Side-chain replacements in an antibody Fv against a Bacillota monooxygenase

The target was a monooxygenase from Bacillota, taken as this sequence: MNKGTAEGEKQMTVAEAIREYVNETEGLEFYEQEPEKGLGILVKGDNSYMETIMNLTKYFDDHNVDDVNMELEGMYVECQGDDTIVYFPELEAQL

The starting Fv, numbered sequentially along each of its heavy and light chains, was: VH: QVQLVQSGAEVKKPGASVKVSCKASGYTFDDYGIHWVRQAPGQGLEWMGYIFPGTGKAKYNEKFKGKATMTSDTSASTAYMELSSLRSDDTAVYYCARLLTLLSSGFAYWGQGTTVTVSS VL: DIVMTQSPSTLSASVGDRVTITCKASQSVMDWLAWYQQKPGKAPKLLISDASTLQSGVPSRFSGSGSGTEFTLTISSLQPDDFATYFCQQFMSPTRTFGQGTKLEIK

Modelled complex:
């Protein structure tokens, strides 16, 4: 193991990991305008949404996040001009 | 080697129900959804939805809500699709399928298909 | 739902011909598109993932191109084994819709 995990340390949910990642990452914002579509991430036009997803997947691995595969399989995208919105439809929108 | 093996052909009367099985092997069953695809005689392919094993969550094409129920049994590595209130236009071949990977487009693995015939 | 429209619906061709099948999406699907081959009585076989990625074991005469709303499957020199029905499928929207299919027949 590359780092020690203290006994009893609380594991992040997929939603918590996504929210933390977005808050830490320049070029990403939450997309709140369509909350019925789930948790949305706005990827600004100068950024690759595929690179964002790959980096997020690595973030999940680094934090030992469980149940990521279901969210990745259900994930979808929409174009908004030059920007891309990535939706996780089973997760609650950012409030 | 990923393999999906489906249950055998079914002949049903209108109003009955049918449950098709899809047994998976060669990978960790909980890691991928099992999708269901329908093909009516002489027609194209229709995506029906998927079940994600382990969580028991299913996602349906709106067209098939209320008609199809997708479930799984992790201990048997088997997904199921039940069709209710069968009508003659439910006659089709039903396939189960799995993605190549979670981040690429395409169903790389398919069951052999299960023919369901609904006739009076 | 994103509508996928294939053209032509039926294509007659001879062994050795270069064949092109087109798939058009009602809105952008970026490169989230797959191509399948289906022979009678058999399950579909994945040929191309992500618009242009040739699958292992698929002959190099098959190629895919395009992005956004227009996509092309090309068979550079048609072989007897290639007479089948071909489908595209988009994976961008939650409902993973297929094109209606293109039947490739021997002339």
């Amino acid at each position: 193991m590359n780092k020690g995990t203290a006994e009893g340390e609380k594991q992040m949910t997929v939603a918590e990991a996504i929210r933390e990642y977005v808050n830490e990452t320049e070029g990403l914002e939450f997309y709140e305008q369509e909350p019925e579509k789930g948790l949305g991430i706005l990827v600004k036009g100068d950024n690759s949404y595929m690179e964002t997803i790959m980096n997020l997947t690595k973030y999940f691995d680094d934090h030992n996040v469980d149940d990521v595969n279901m969210e990745l399989e259900g994930m979808y995208v929409e174009c908004q001009g030059d920007d891309t919105i990535v939706y996780f439809p089973e997760l609650e929108a950012q409030l | 080697q990923v393999q999906l093996v489906q249950s055998g052909a079914e002949v049903k009367k209108p109003g009955a129900s049918v449950k098709v099985s899809c047994k998976a092997s060669g990978y960790t069953f909980d890691d991928y959804g099992i999708h269901w695809v329908r093909q009516a005689p002489g027609q194209g392919l229709e995506w029906m939805g998927y079940i994600f094993p382990g969580t028991g969550k299913a996602k349906y094409n709106e067209k098939f809500k209320g008609k199809a129920t997708m479930t799984s049994d992790t201990s048997a590595s088997t997904a199921y699709m039940e069709l209710s209130s069968l009508r003659s236009d439910d006659t089709a071949v039903y396939y189960c399928a799995r993605l190549l990977t979670l981040l690429s487009s395409g169903f790389a693995y398919w069951g052999q298909g299960t023919t369901v015939t609904v006739s009076s | 739902d994103i509508v996928m429209t294939q053209s032509p619906s039926t294509l007659s061709a001879s062994v050795g011909d270069r064949v092109t099948i087109t798939c058009k999406a009602s809105q952008s699907v970026m490169d989230w598109l797959a191509w399948y081959q289906q022979k009678p009585g058999k399950a579909p076989k994945l040929l191309i993932s992500d618009a242009s990625t040739l699958q292992s074991g698929v002959p190099s005469r098959f190629s895919g191109s395009g992005s956004g709303t227009e996509f092309t499957l090309t068979i550079s020199s048609l072989q007897p084994d290639d007479f089948a029905t071909y489908f595209c499928q988009q994976f961008m929207s939650p409902t993973r819709t297929f094109g209606q299919g293109t039947k490739l027949e021997i002339k």

Every structure and outcome below was a computed prediction, not a laboratory measurement.

1. The first design made the replacement heavy L102I in the starting Fv, which served as the template, or best design so far. In CDR-H3, heavy L102 had rested against target N69 and E73. The replacement pushed predicted binding sharply downward. No reliable pose emerged, so the cause could only be inferred: isoleucine branches closer to the backbone than leucine and may have fitted this helical surface poorly.

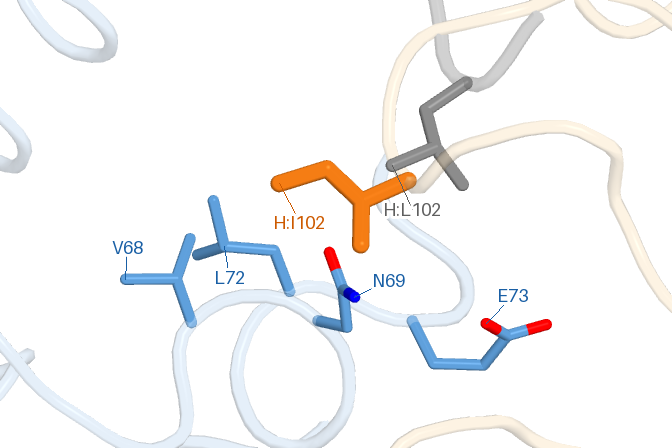
Heavy L102I, with the old side chain in gray, the new one in orange, and target V68, N69, L72 and E73 in blue. Only one of the repeated predictions is pictured each time, with dashes for its possible hydrogen bonds; the text goes by what most predictions agree on, which may be fewer bonds.

2. Light M92W changed a CDR-L3 methionine that lay against target V77 and E78. Predicted engagement of the target was greatly reduced relative to the template. The Fv could not be placed with confidence, perhaps because the rigid indole needed more room than the target strand allowed.

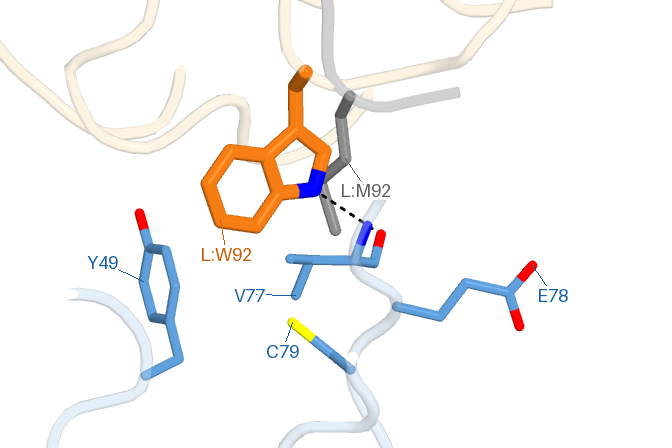
Light M92W beside target Y49, V77, E78 and C79.

3. Heavy G33S added a side chain in CDR-H1, where the glycine backbone had formed a hydrogen bond to target E73. Bearing this replacement, the Fv was predicted to bind far less strongly. Its position on the target was uncertain. Even a small side chain may have crowded target E73 or disfavored a loop shape that glycine adopts easily.

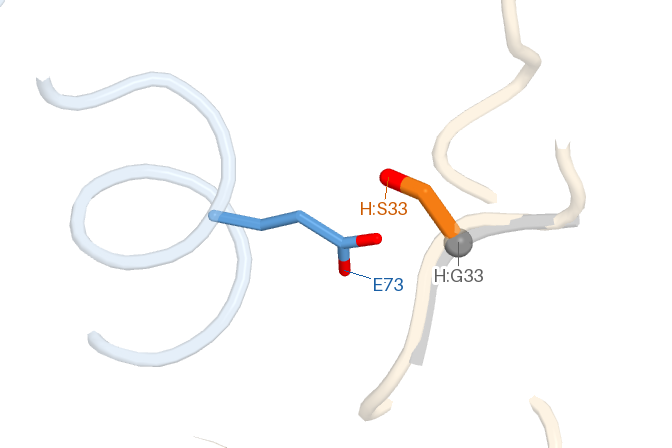
Heavy G33S near target E73, with the variant laid onto the template's pose.

4. Heavy Y50K replaced a CDR-H2 tyrosine that only grazed target E73 and G74. The expected effect on affinity was severely detrimental. Although lysine might have paired with a nearby target glutamate, no dependable complex was obtained. The tyrosine's slight contacts did not explain so large a loss; its ring may have supported the surrounding loops.

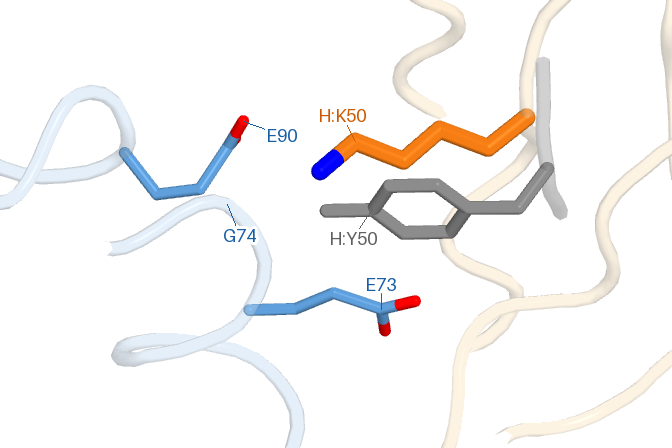
Heavy Y50K with target E73, G74 and E90.

5. Light M92A shortened the methionine that packed against target V77 and E78. With this replacement, the Fv was modelled as binding far more tightly, and the design became the template. The backbone of light A92 formed a hydrogen bond with that of target V77. New packing also appeared between heavy Y50 and target E73, heavy L102 and target L72, and light W32 and target M50. Taken with the tryptophan result, this suggested that a small side chain let the loop approach the strand closely enough for their backbones to pair.

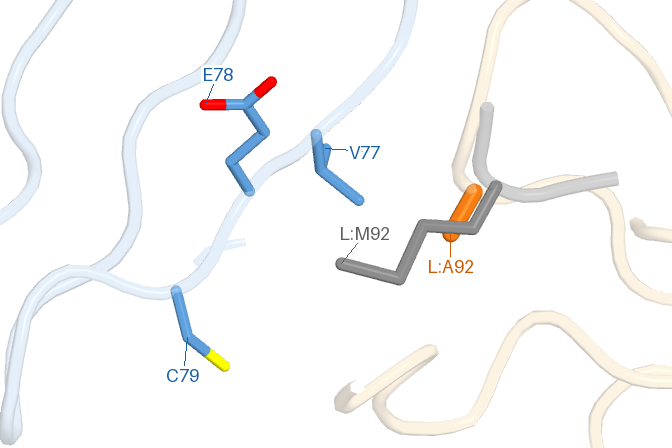
Light M92A alongside target V77, E78 and C79.

6. Light W32P altered a CDR-L1 tryptophan that hydrogen-bonded to target Y49 and packed against target Y49, M50, M75 and V77. The replacement moved predicted binding downward. Proline touched only target V77. Light A92 lost its backbone bond, light M30 left target V77, and heavy L102 left target L72. Proline restricts the backbone and lacks an amide hydrogen, so it probably disturbed the loop as well as giving up contact with target Y49.

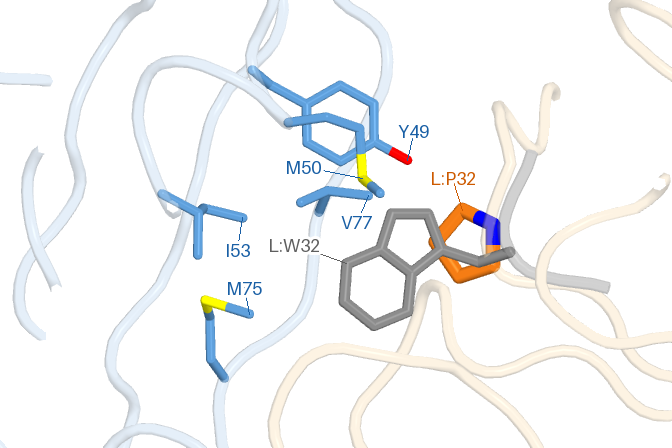
Light W32P among target Y49, M50, I53, M75 and V77.

7. Heavy F52M exchanged the CDR-H2 ring that sat against target N69, M70 and E73 for a flexible chain. Computed engagement fell far below that of the template. There was no trustworthy pose to inspect, but since methionine is also nonpolar, hydrophobicity alone seemed insufficient at this position.

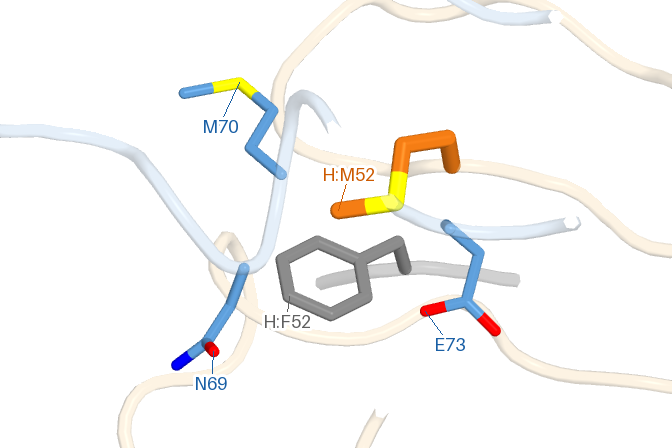
Heavy F52M facing target N69, M70 and E73.

8. Light M30L changed a CDR-L1 residue in contact with target Y49, V77, C79 and T84. Bearing leucine, the Fv was predicted to bind more strongly, and the replacement joined light M92A in the template. Leucine kept the contacts with target Y49, V77 and C79 but no longer reached T84, while light W32 shifted from target M50 to I53. The shorter, less flexible side chain may have settled on this largely nonpolar patch at a lower cost in mobility.

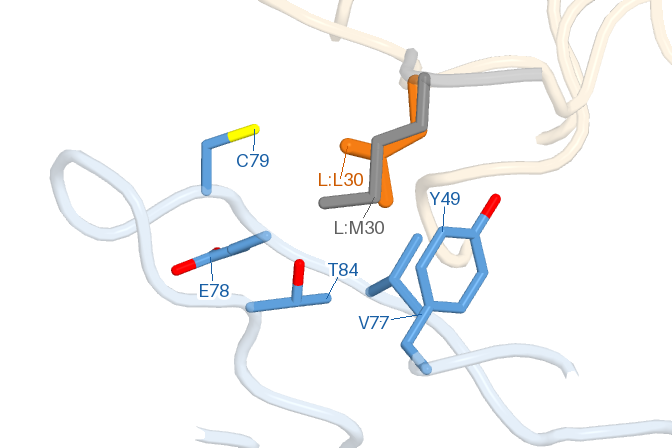
Light M30L with target Y49, V77, E78, C79 and T84.

9. Light S93Y enlarged a CDR-L3 serine that just brushed target Y76. The expected effect on affinity was detrimental, and the template was kept. Tyrosine packed against target E78 with no loss of contacts elsewhere, so the contacts did not account for the decline. Bulk next to light A92 may have strained the close approach to the strand.

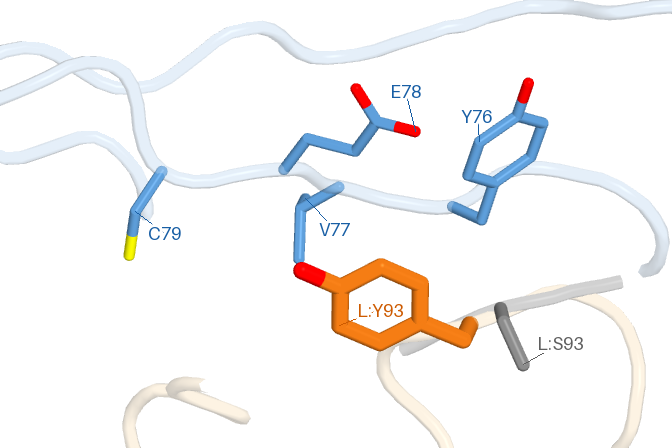
Light S93Y beside target Y76, V77, E78 and C79.

10. Light W32L replaced the tryptophan, which now hydrogen-bonded to target Y49 and lay against target Y49, I53 and V77. On this template, leucine gave tighter predicted binding and was carried forward. It retained only the packing with target Y49, and heavy F52 lost contact with target E73. A sparser interface offered no direct explanation for the gain. Possibly leucine covered target Y49 with less bulk than tryptophan and without the backbone constraint of proline.

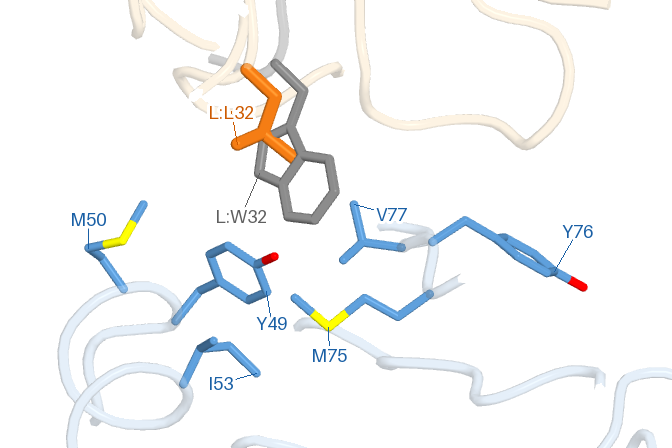
Light W32L among target Y49, M50, I53, M75, Y76 and V77.

11. Heavy F52I put a branched aliphatic group in place of the ring resting on target N69 and M70. The replacement drove predicted binding steeply downward. Isoleucine touched target M70 and E73, and its neighbors rearranged. Heavy D31 traded its backbone bond to target N69 for one to the M70 backbone and came near the like-charged target D67. Heavy Y32 gained a hydrogen bond to target N69, but heavy K57 lost its packing with target M70 and its salt bridge to target E90. The flat ring had probably held these loops in a more favorable alignment.

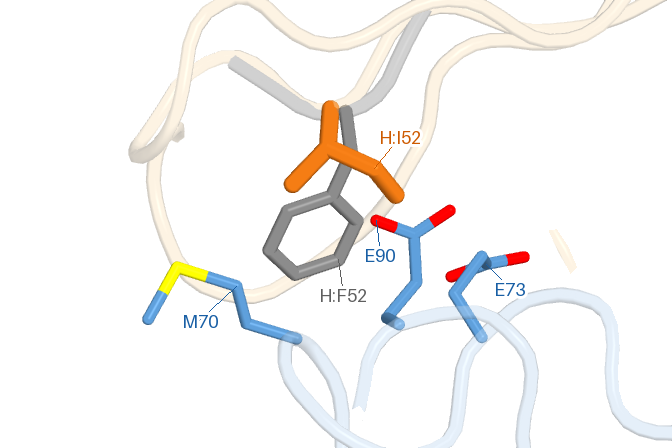
Heavy F52I near target M70, E73 and E90, with the template laid onto the new pose.

12. Light R96K changed the CDR-L3 arginine that hydrogen-bonded to the backbone of target E73. Predicted engagement was comparable to that of the template, which stayed in place. Lysine lost the bond and made only glancing contact with target M75. That bond therefore appeared dispensable, at least when a long, positively charged side chain remained.

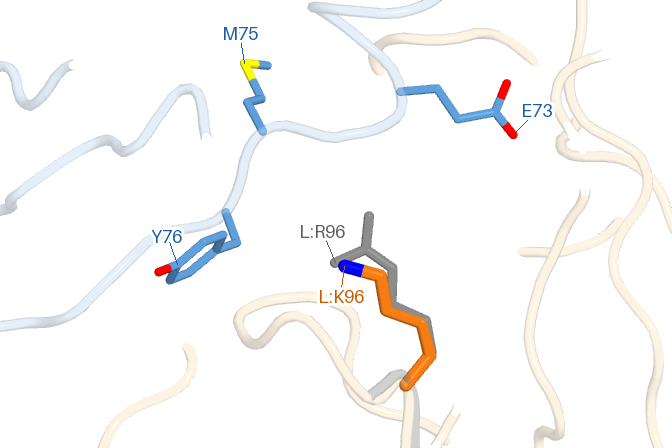
Light R96K with target E73, M75 and Y76.

13. Light L32E introduced a negative charge where leucine packed against target Y49. Bearing glutamate, the Fv was predicted to bind with about the same strength, and leucine was retained. Glutamate both packed against target Y49 and hydrogen-bonded to it, and the light D31 backbone bonded to the same tyrosine. Light D50 reached target M50, and heavy F52 regained target E73 as heavy L99 lost it. The cost of stripping water from a carboxylate may have offset the added bonds.

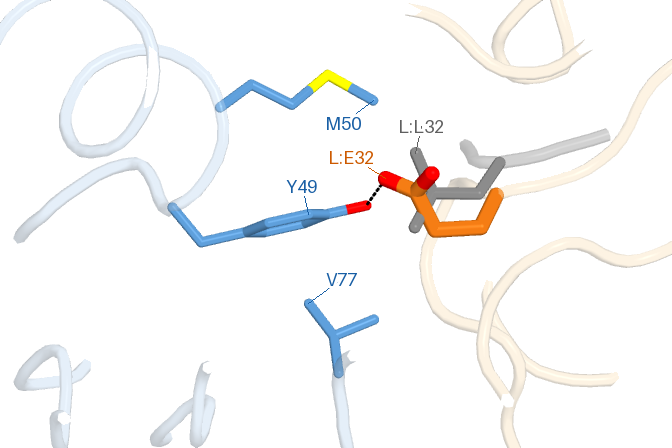
Light L32E beside target Y49, M50 and V77.

14. Light S28Y placed an aromatic ring in CDR-L1, where serine touched target C79. Essentially no effect on affinity was predicted, and the template was unchanged. Tyrosine also touched target C79, while light L30 lost contact with target V77. The position probably lay at the rim of the interface, with room for a ring but little for it to gain.

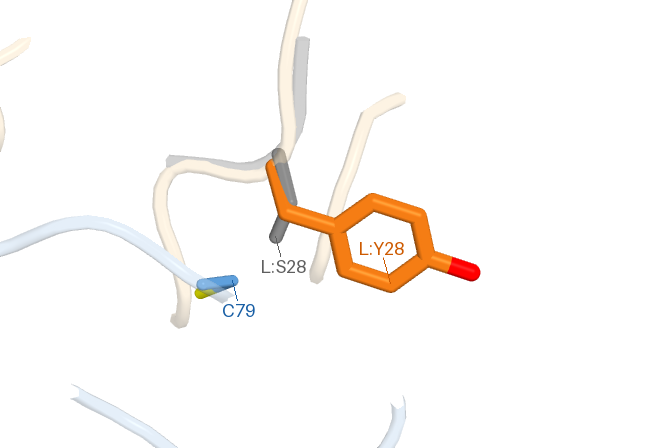
Light S28Y next to target C79.

15. Heavy F52H substituted a smaller, polar ring for the one lying on target N69 and M70. With histidine there, the Fv was modelled as binding far more loosely. Histidine hydrogen-bonded to the target M70 backbone and packed against target M70, E73 and E90. Heavy Y32 met target N69, and heavy Y50 met target G74. However, heavy D31 again moved its backbone bond from target N69 to M70, and heavy T55 and K57 both left target M70. The resemblance to the isoleucine design suggested that this site needed a side chain both flat and nonpolar.

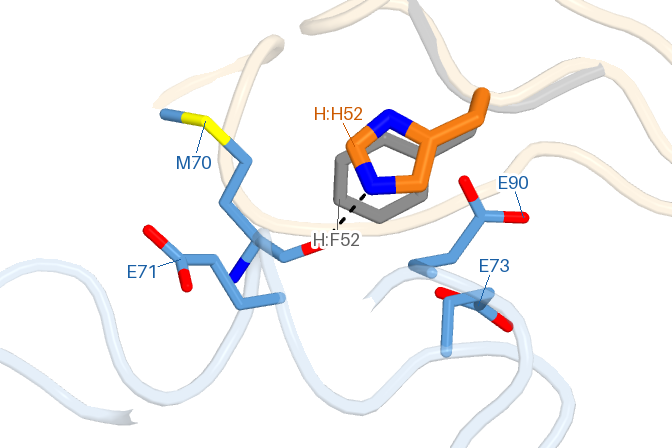
Heavy F52H near target M70, E71, E73 and E90, with the template laid onto the new pose.

16. Light R96Y put a neutral aromatic residue in place of the arginine bonded to the target E73 backbone. The replacement sent predicted binding sharply downward, and no credible pose was found. Since lysine had been tolerated without that bond, the likelier cause was the loss of positive charge near target E73, a poor fit of the rigid ring, or both.

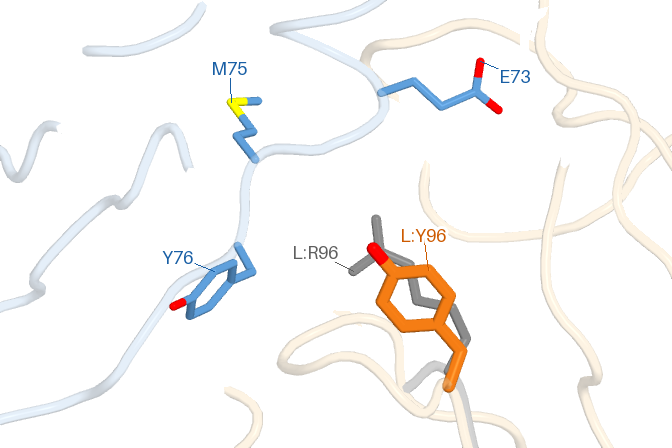
Light R96Y near target E73, M75 and Y76, with the variant laid onto the template's pose.

The best overall was design 10, which carried light M30L + light W32L + light M92A and was predicted to bind far better than the starting Fv, with a confidently modelled interface. Its sequence was: VH: QVQLVQSGAEVKKPGASVKVSCKASGYTFDDYGIHWVRQAPGQGLEWMGYIFPGTGKAKYNEKFKGKATMTSDTSASTAYMELSSLRSDDTAVYYCARLLTLLSSGFAYWGQGTTVTVSS VL: DIVMTQSPSTLSASVGDRVTITCKASQSVLDLLAWYQQKPGKAPKLLISDASTLQSGVPSRFSGSGSGTEFTLTISSLQPDDFATYFCQQFASPTRTFGQGTKLEIK

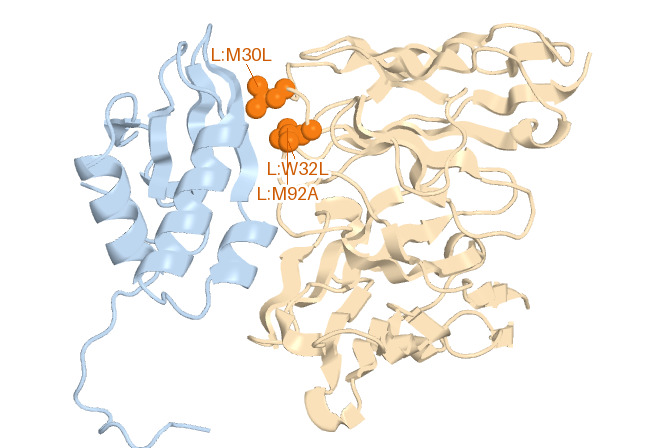
The final complex, with the target in pale blue, the Fv in pale orange, and the side chains that differ from the start as orange spheres.

The predictions favored a binder that held two neighboring surfaces of this target. The heavy chain covered the helical stretch from target N69 to E73. Heavy H35 and the heavy G33 backbone hydrogen-bonded to target E73, while heavy Y50, L99 and L102 packed around it. The heavy D31 backbone bonded to target N69, heavy F52 covered target N69 and M70, and heavy K57 and K59 formed salt bridges with target E90. This side favored glycine at heavy 33, tyrosine at 50, phenylalanine at 52 and leucine at 102. Every alternative tried there, however conservative, greatly weakened predicted binding.

The light chain met target Y49 and the strand around target V77, where the predictions favored compact side chains: alanine at light 92, which allowed backbone pairing, and leucine at light 30 and 32, with glutamate about as good at 32. Light 96 suited a flexible, positively charged residue, either arginine or lysine. The choices to avoid were bulk at light 92 or 93, proline at light 32 and tyrosine at light 96. Throughout, the fit of a side chain appeared to matter more to predicted binding than the extra contacts it made.